# Mutating a nanobody against the UPF0102 protein ENL23_02985

The target is ENL23_02985, or possibly one domain of it, from an unclassified Candidatus Bipolaricaulota: MNRRERIGKEGERAACEYLHKEGYSLIERNWRCPFGEIDIIARDGDTLAFVEVKRRSRSGYGGAEGALTLHKQRRIVAAARMYLSQVESDLPVRFDLVAIEKGRLSLFKSAFELEDRCTPTL

The binder is a 119-residue nanobody, which starts as: QVQLQESGGGLVQSGGSLRLSCAASRNGSRILEAGWYRQAPGNQRELVASIDTEDLTRYVDSVKGRFTISRDIAENTVYLQMNSLNPEDTAVYYCKGFVRGGGTLRDYWGKGTQVTVSS

A model of the two together, with the target as the first chain:
């Protein structure tokens, strides 16, 4: 296991422990499909949460919070849609972010939403 | 279709023990997390014990030290070991499981099993 993989696994483990303390029940880790990847799939009460774990850069508020690009968001949404096509669930879905900065973890519920694909502005 | 089935209930003397089992019916299903609930006549159904996806257990105060929730992943079965039973434990006990299987990811309730503790 190289250094980057070891650091990533430590961050995901810390995020899982943090989410568990926040009342989440973990369902899946590192779920992959051809369209993207979801770091953690978990249950928060009656909600199915798709959670991204992200290490934030040390400086610049805009860099840290803006680090989850629209491209990354779209990949996570695509992976979640694939998951839901294979696993029928009636739970509401939510996209969450766990940010890790200098060992501190922060949880952002509803960090982004399932994009509305209707064409009201086009 | 997934169904949960409880077993192991019955009549027992005060101070006795029972072991409840909750099994999922469908091949290929997996109970991810579960809870045991009970309902005495005239009362609302209440949580007794739970076990999450990481095997962390929780208990209501009235059963701590007497009841143990556990599961056997290979048997796809959740257990409730009930020791030192008293008449206040008399109720219908229900299993609630969060189950992946049959193309679904849902909570299911069992039909319940009666536990009666005589004084």

The target site combines helical residues (including Cys16 and His20), strand residues (Ser25 to Arg29, and Arg43) and loop residues (including Val87 to Leu91). Numbering runs sequentially along each chain and follows no antibody scheme. All structures and binding changes here are predictions from a computer model, not measurements.

Each mutant is made from and compared with the parent, the best design so far. The first parent, the starting nanobody, has no reliably predicted position on the target.

1. Changing binder Leu105 to Tyr in CDR3 gives a predicted loss. Tyrosine brings a larger ring and a hydroxyl, but neither design docks with confidence, so contacts cannot explain the result.

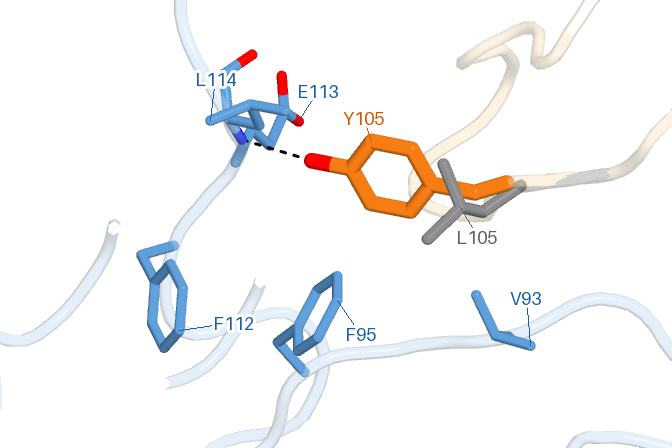
Leu105 to Tyr near target Val93, Phe95 and Phe112, with the old binder laid onto the new pose (in close-ups, old side chain gray, new orange, target residues blue). Here and below, any dashes link polar atoms that lie close in one sampled model; the description keeps to bonds found in a majority of the models.

2. With Arg100 to Leu, also in CDR3, the mutant scores below the parent. A long cationic side chain becomes a nonpolar one, yet the binder's placement remains uncertain and offers no explanation.

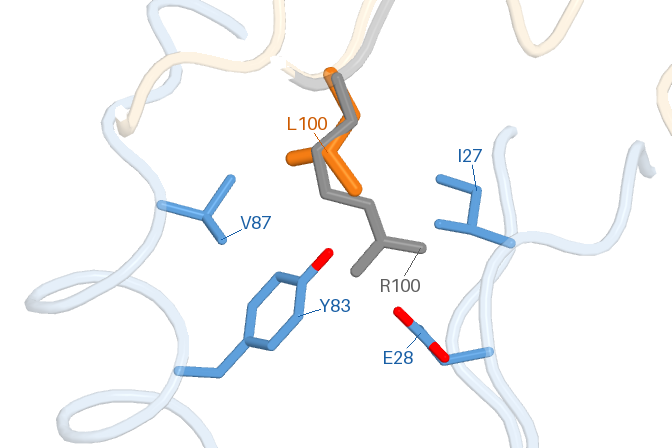
Arg100 to Leu, with target Ile27, Tyr83 and Val87.

3. Arg100 to Leu together with Gly101 to Ala ranks higher. A credible pose now appears, with Leu100 against target Val87, a natural hydrophobic pairing. Ala101 makes no stable contact and may instead restrict the flexible loop. Leu100 was insufficient alone and Ala101 is untested alone, so the credit goes to the pair. This mutant becomes the parent.

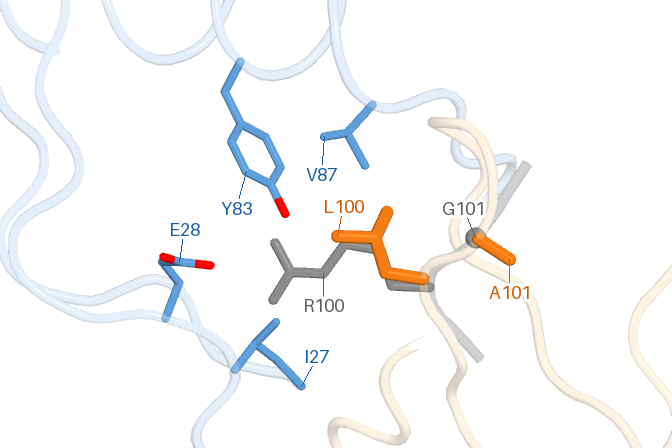
Arg100 to Leu and Gly101 to Ala, with target Ile27, Tyr83 and Val87.

4. When CDR3 takes Gly103 to Phe and Asp107 to Trp, the modelled interface deteriorates sharply. In the parent, Gly103 hydrogen-bonds backbone to backbone with target Glu88, and Asp107 forms a salt bridge with target Arg43. The mutant has no dependable pose. The missing charge or either bulky ring could be responsible.

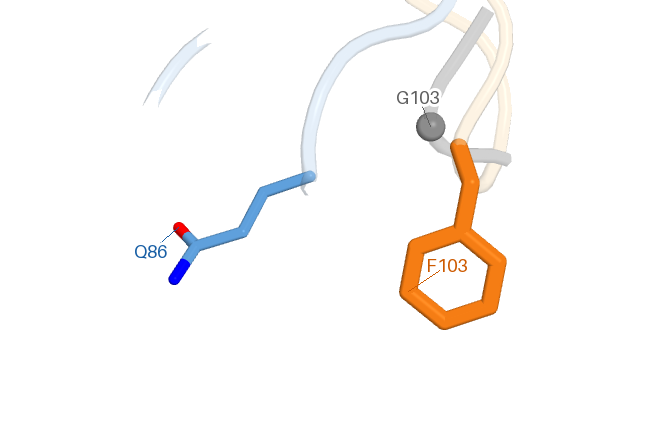
Gly103 to Phe beside target Gln86, with the mutant laid onto the parent's pose.

5. Thr57 to Met, in CDR2, scores far below the parent. The backbone of Thr57 hydrogen-bonds to target His20, and methionine could in principle do the same, yet the docking becomes uncertain. The contacts do not explain this, although the short, branched threonine may help shape the loop.

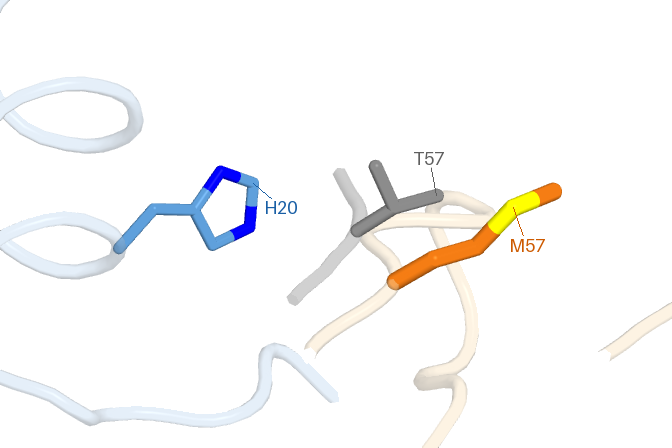
Thr57 to Met, with target His20.

6. Combining Thr53 to Leu in CDR2 with Thr104 to Glu in CDR3 brings a large predicted loss. Thr53 lies against target Leu26 and Ile27 and bonds to the Leu26 backbone through both its main chain and its hydroxyl, which leucine lacks. Thr104 only grazes target Glu88, but glutamate there could repel it. Either change might account for the mutant's failure to settle into a pose.

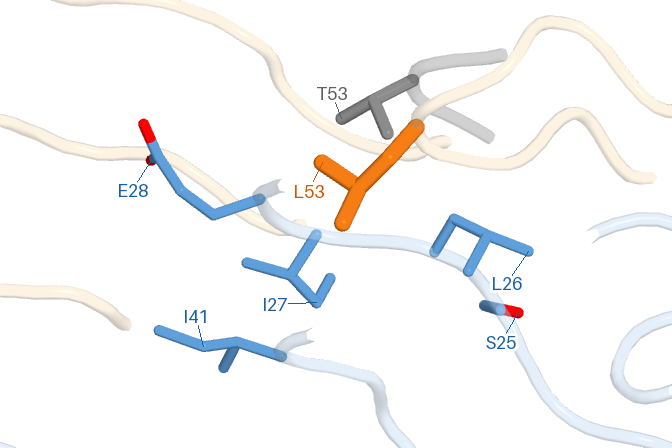
Thr53 to Leu near target Ser25, Leu26 and Ile27, with the mutant laid onto the parent's pose.

7. Glu54 to Leu, in CDR2, improves the modelled interface greatly. Glutamate lay against target Leu26 and Arg29 and paired with the arginine's charge. Leucine gives up that salt bridge, still touches both residues and reaches target Cys16. Elsewhere, binder Glu33 gains a salt bridge with target Arg43. The patch around Leu26 apparently suits a nonpolar group better than a carboxylate, which is costly to strip of water. Leu54 is carried forward.

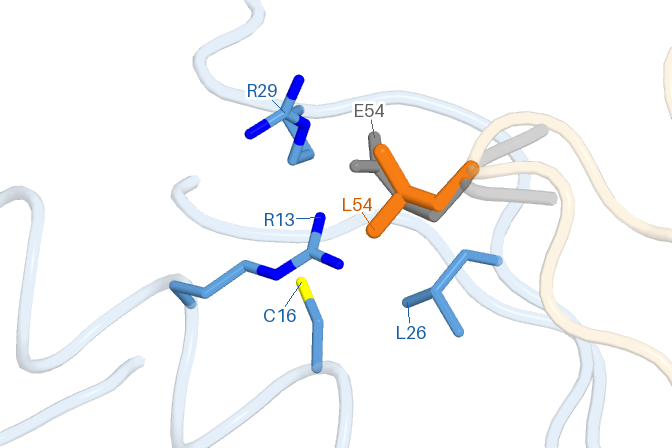
Glu54 to Leu, with target Cys16, Leu26 and Arg29.

8. The CDR2 mutant Asp52 to Phe ranks far lower. Aspartate nestles against target Ser25 and Leu26 and hydrogen-bonds to the Leu26 backbone. A phenyl ring cannot make that bond and probably crowds the strand, which may be why no trustworthy pose remains.

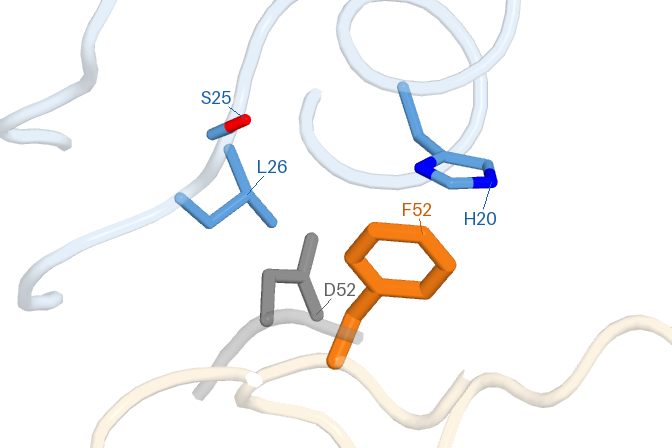
Asp52 to Phe, with target His20, Ser25 and Leu26.

9. Phe98 to Glu with Thr104 to Tyr, both in CDR3, scores well below the parent. Phe98 rests on target Ile27, Arg43 and Leu91, while Thr104 hardly meets target Glu88. The mutant cannot be placed with confidence. Putting a charge against two hydrophobic residues is a plausible cause, but the tyrosine may contribute.

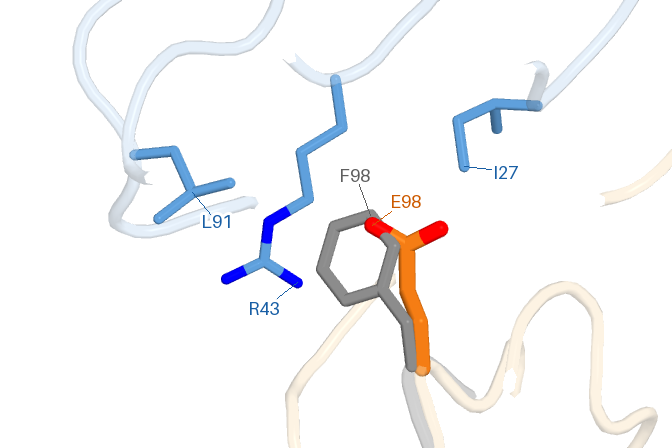
Phe98 to Glu near target Ile27, Arg43 and Leu91, with the mutant laid onto the parent's pose.

10. For Leu100 to Pro, the predicted loss is large. Leucine touched target Val87, whereas proline holds no lasting contact, and a new hydrogen bond from binder Thr104 to target Glu88 does not compensate. So steep a drop probably reflects more than one missing contact: proline also constrains the backbone and may distort CDR3.

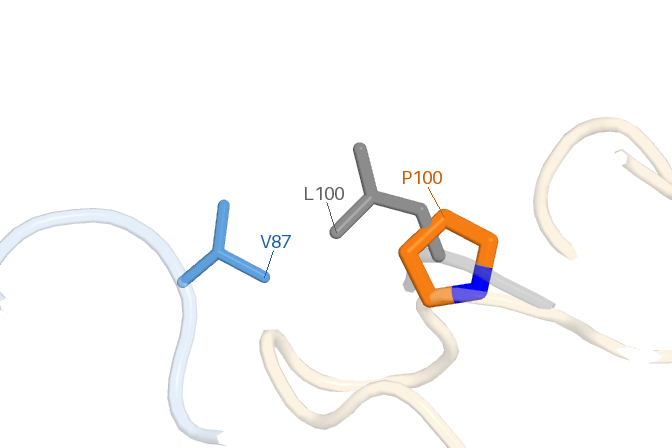
Leu100 to Pro, with target Val87.

11. With Phe98 to Thr alone, the modelled interface deteriorates severely. The pose becomes unreliable, presumably because a small polar side chain cannot cover target Ile27, Arg43 and Leu91 as the ring does.

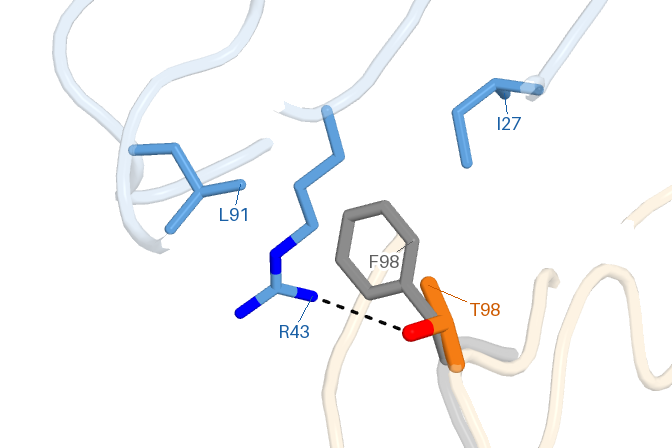
Phe98 to Thr, with target Ile27, Arg43 and Leu91.

12. Phe98 to Trp ranks much lower than the parent. Tryptophan is aromatic too, but no well-defined pose survives. As smaller and larger replacements both fare badly, the space between target Ile27, Arg43 and Leu91 seems closely matched to a six-membered ring.

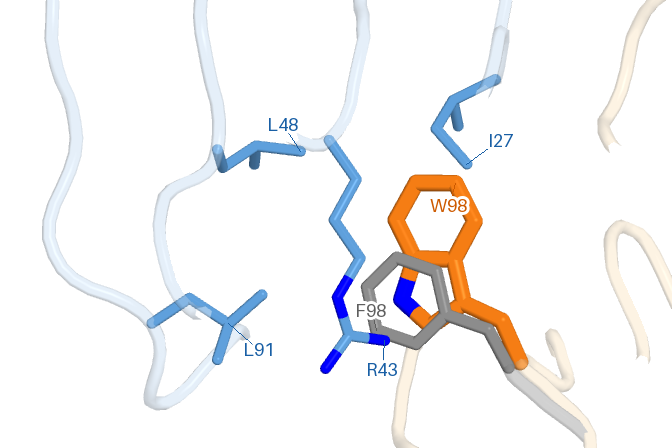
Phe98 to Trp near target Ile27, Arg43, Leu48 and Leu91, with the mutant laid onto the parent's pose.

13. Glu33 to Ile, in CDR1, yields a predicted gain. Glutamate hydrogen-bonded to target Ser25 and formed a salt bridge with target Arg43. Isoleucine instead lies against both and against target Ile27, which binder Leu32 no longer touches. Binder Arg58 now supplies a hydrogen bond to Ser25. As at position 54, nonpolar packing appears to be worth more than the ion pair. This mutant is the new parent.

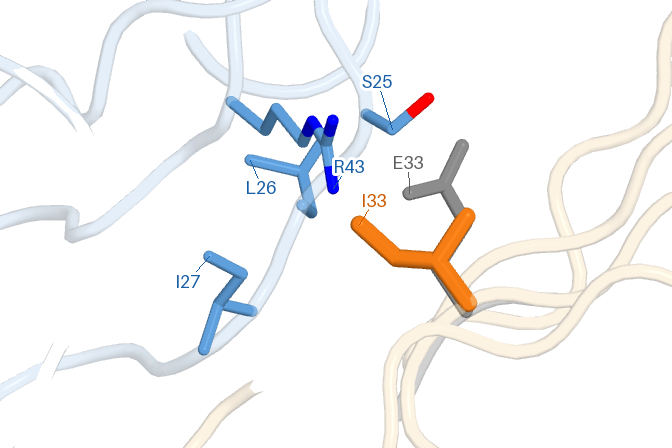
Glu33 to Ile, with target Ser25, Ile27 and Arg43.

14. Arg58 to Thr in CDR2, with Gly103 to Met in CDR3, scores about level with the parent. Arg58 hydrogen-bonded to target His20, Tyr24 and Ser25 and leaned on His20 and Gly23, while threonine retains only a bond to His20. Met103 preserves the backbone bond to target Glu88 and adds packing on Gln86 and Glu88, though binder Leu100 leaves target Val87. The effects may cancel, or both may be small. The parent is kept.

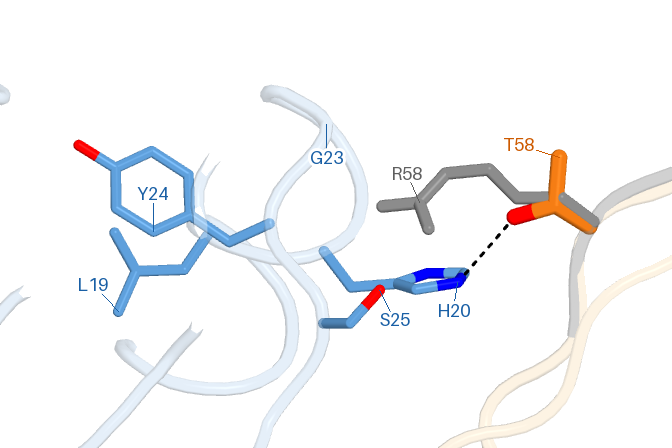
Arg58 to Thr, with target His20, Gly23, Tyr24 and Ser25.

15. Leu54 to Phe leaves the ranking essentially unchanged. The ring still meets target Leu26 and Arg29 but exchanges Cys16 for Glu28. Binder Leu56 picks up packing on Leu26, while binder Thr53 loses that packing and its bond to the target Ile27 backbone. The loop seems to accommodate the ring without net benefit, and Leu54 stays.

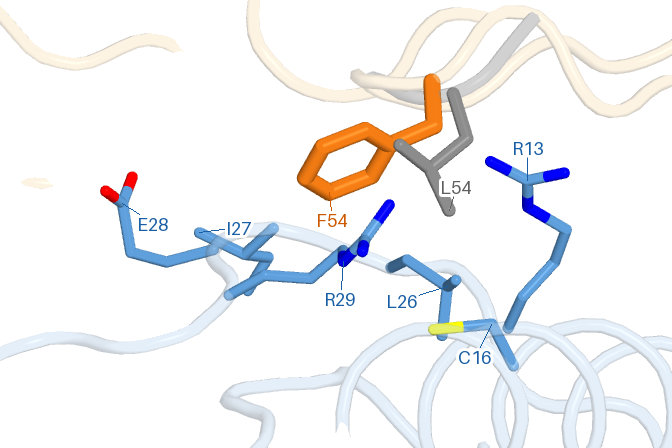
Leu54 to Phe, with target Cys16, Leu26, Glu28 and Arg29.

16. Thr53 to Pro with Phe98 to Tyr scores below the parent. Tyr98 keeps the same target neighbours as phenylalanine. Pro53, lacking both a backbone NH and a hydroxyl, loses the hydrogen bonds to target Leu26 and Ile27 and only rests on Ile27. Binder Asp52 and Arg58 lose contacts with target Ser25, as does Leu100 with target Val87. In return, binder Leu56 reaches target Leu26 and binder Arg106 pairs with target Glu88. Proline is the likelier cause, though the mutations are not separated.

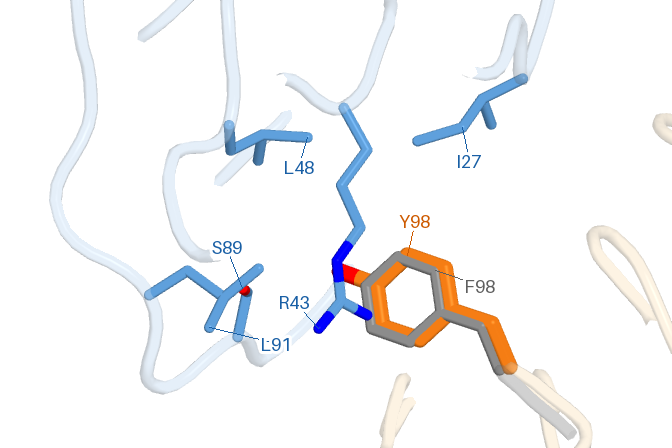
Phe98 to Tyr, with target Ile27, Arg43 and Leu91.

17. Leu54 to Val produces no appreciable predicted change, so the parent stands. The shorter side chain touches target Leu26 and Arg29 but misses Cys16. Since valine, leucine and phenylalanine rank alike, nonpolar character probably matters more here than size or contact with Cys16.

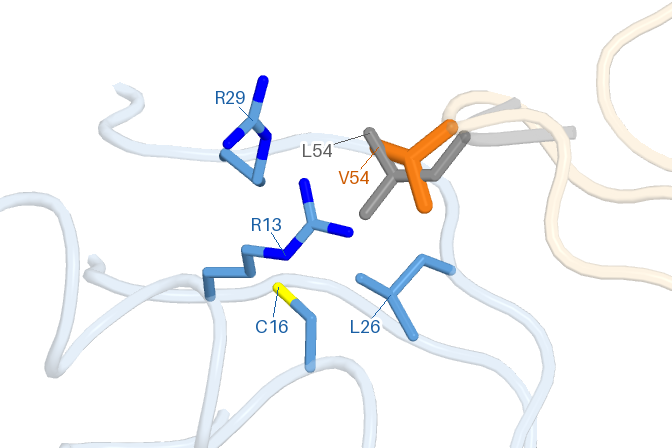
Leu54 to Val, with target Cys16, Leu26 and Arg29.

The best design is mutant 13, which carries Glu33 to Ile, Glu54 to Leu, Arg100 to Leu and Gly101 to Ala. It ranks far higher than the starting nanobody, and its interface is predicted with confidence. Its sequence is: QVQLQESGGGLVQSGGSLRLSCAASRNGSRILIAGWYRQAPGNQRELVASIDTLDLTRYVDSVKGRFTISRDIAENTVYLQMNSLNPEDTAVYYCKGFVLAGGTLRDYWGKGTQVTVSS

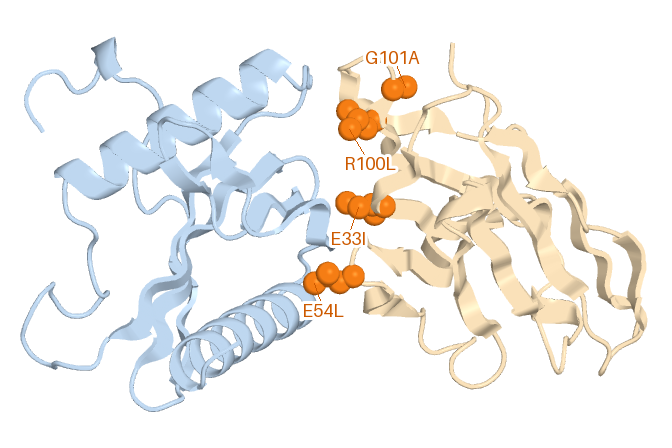
The final complex, with the target pale blue, the binder pale orange and side chains that differ from the start as orange spheres.

For this target, the predictions favor hydrogen bonds along the strand at Leu26, flanked by nonpolar packing. Binder Asp52 and Thr53 supply those bonds with small polar side chains. Position 54 needs a hydrophobic residue over target Leu26 and Arg29, while Ile33 and a closely fitted Phe98 cover target Ile27 and Arg43. Binder Thr57 and Arg58 engage target His20, although the arginine may be replaceable.

In CDR3, the predictions favor Leu100 paired with Ala101. The backbones of binder Gly103 and Leu105 bond to target Glu88, and binder Arg106 and Asp107 form salt bridges with target Asp90 and Arg43, though none of these contacts is tested in isolation.

The changes to avoid are glutamate at binder positions 33 and 54, even with a target arginine in reach, along with phenylalanine at 52, methionine at 57, proline at 100 and a much smaller or larger residue at 98. Replacing Thr53 or Asp107 also looks risky, although that evidence comes only from double mutants.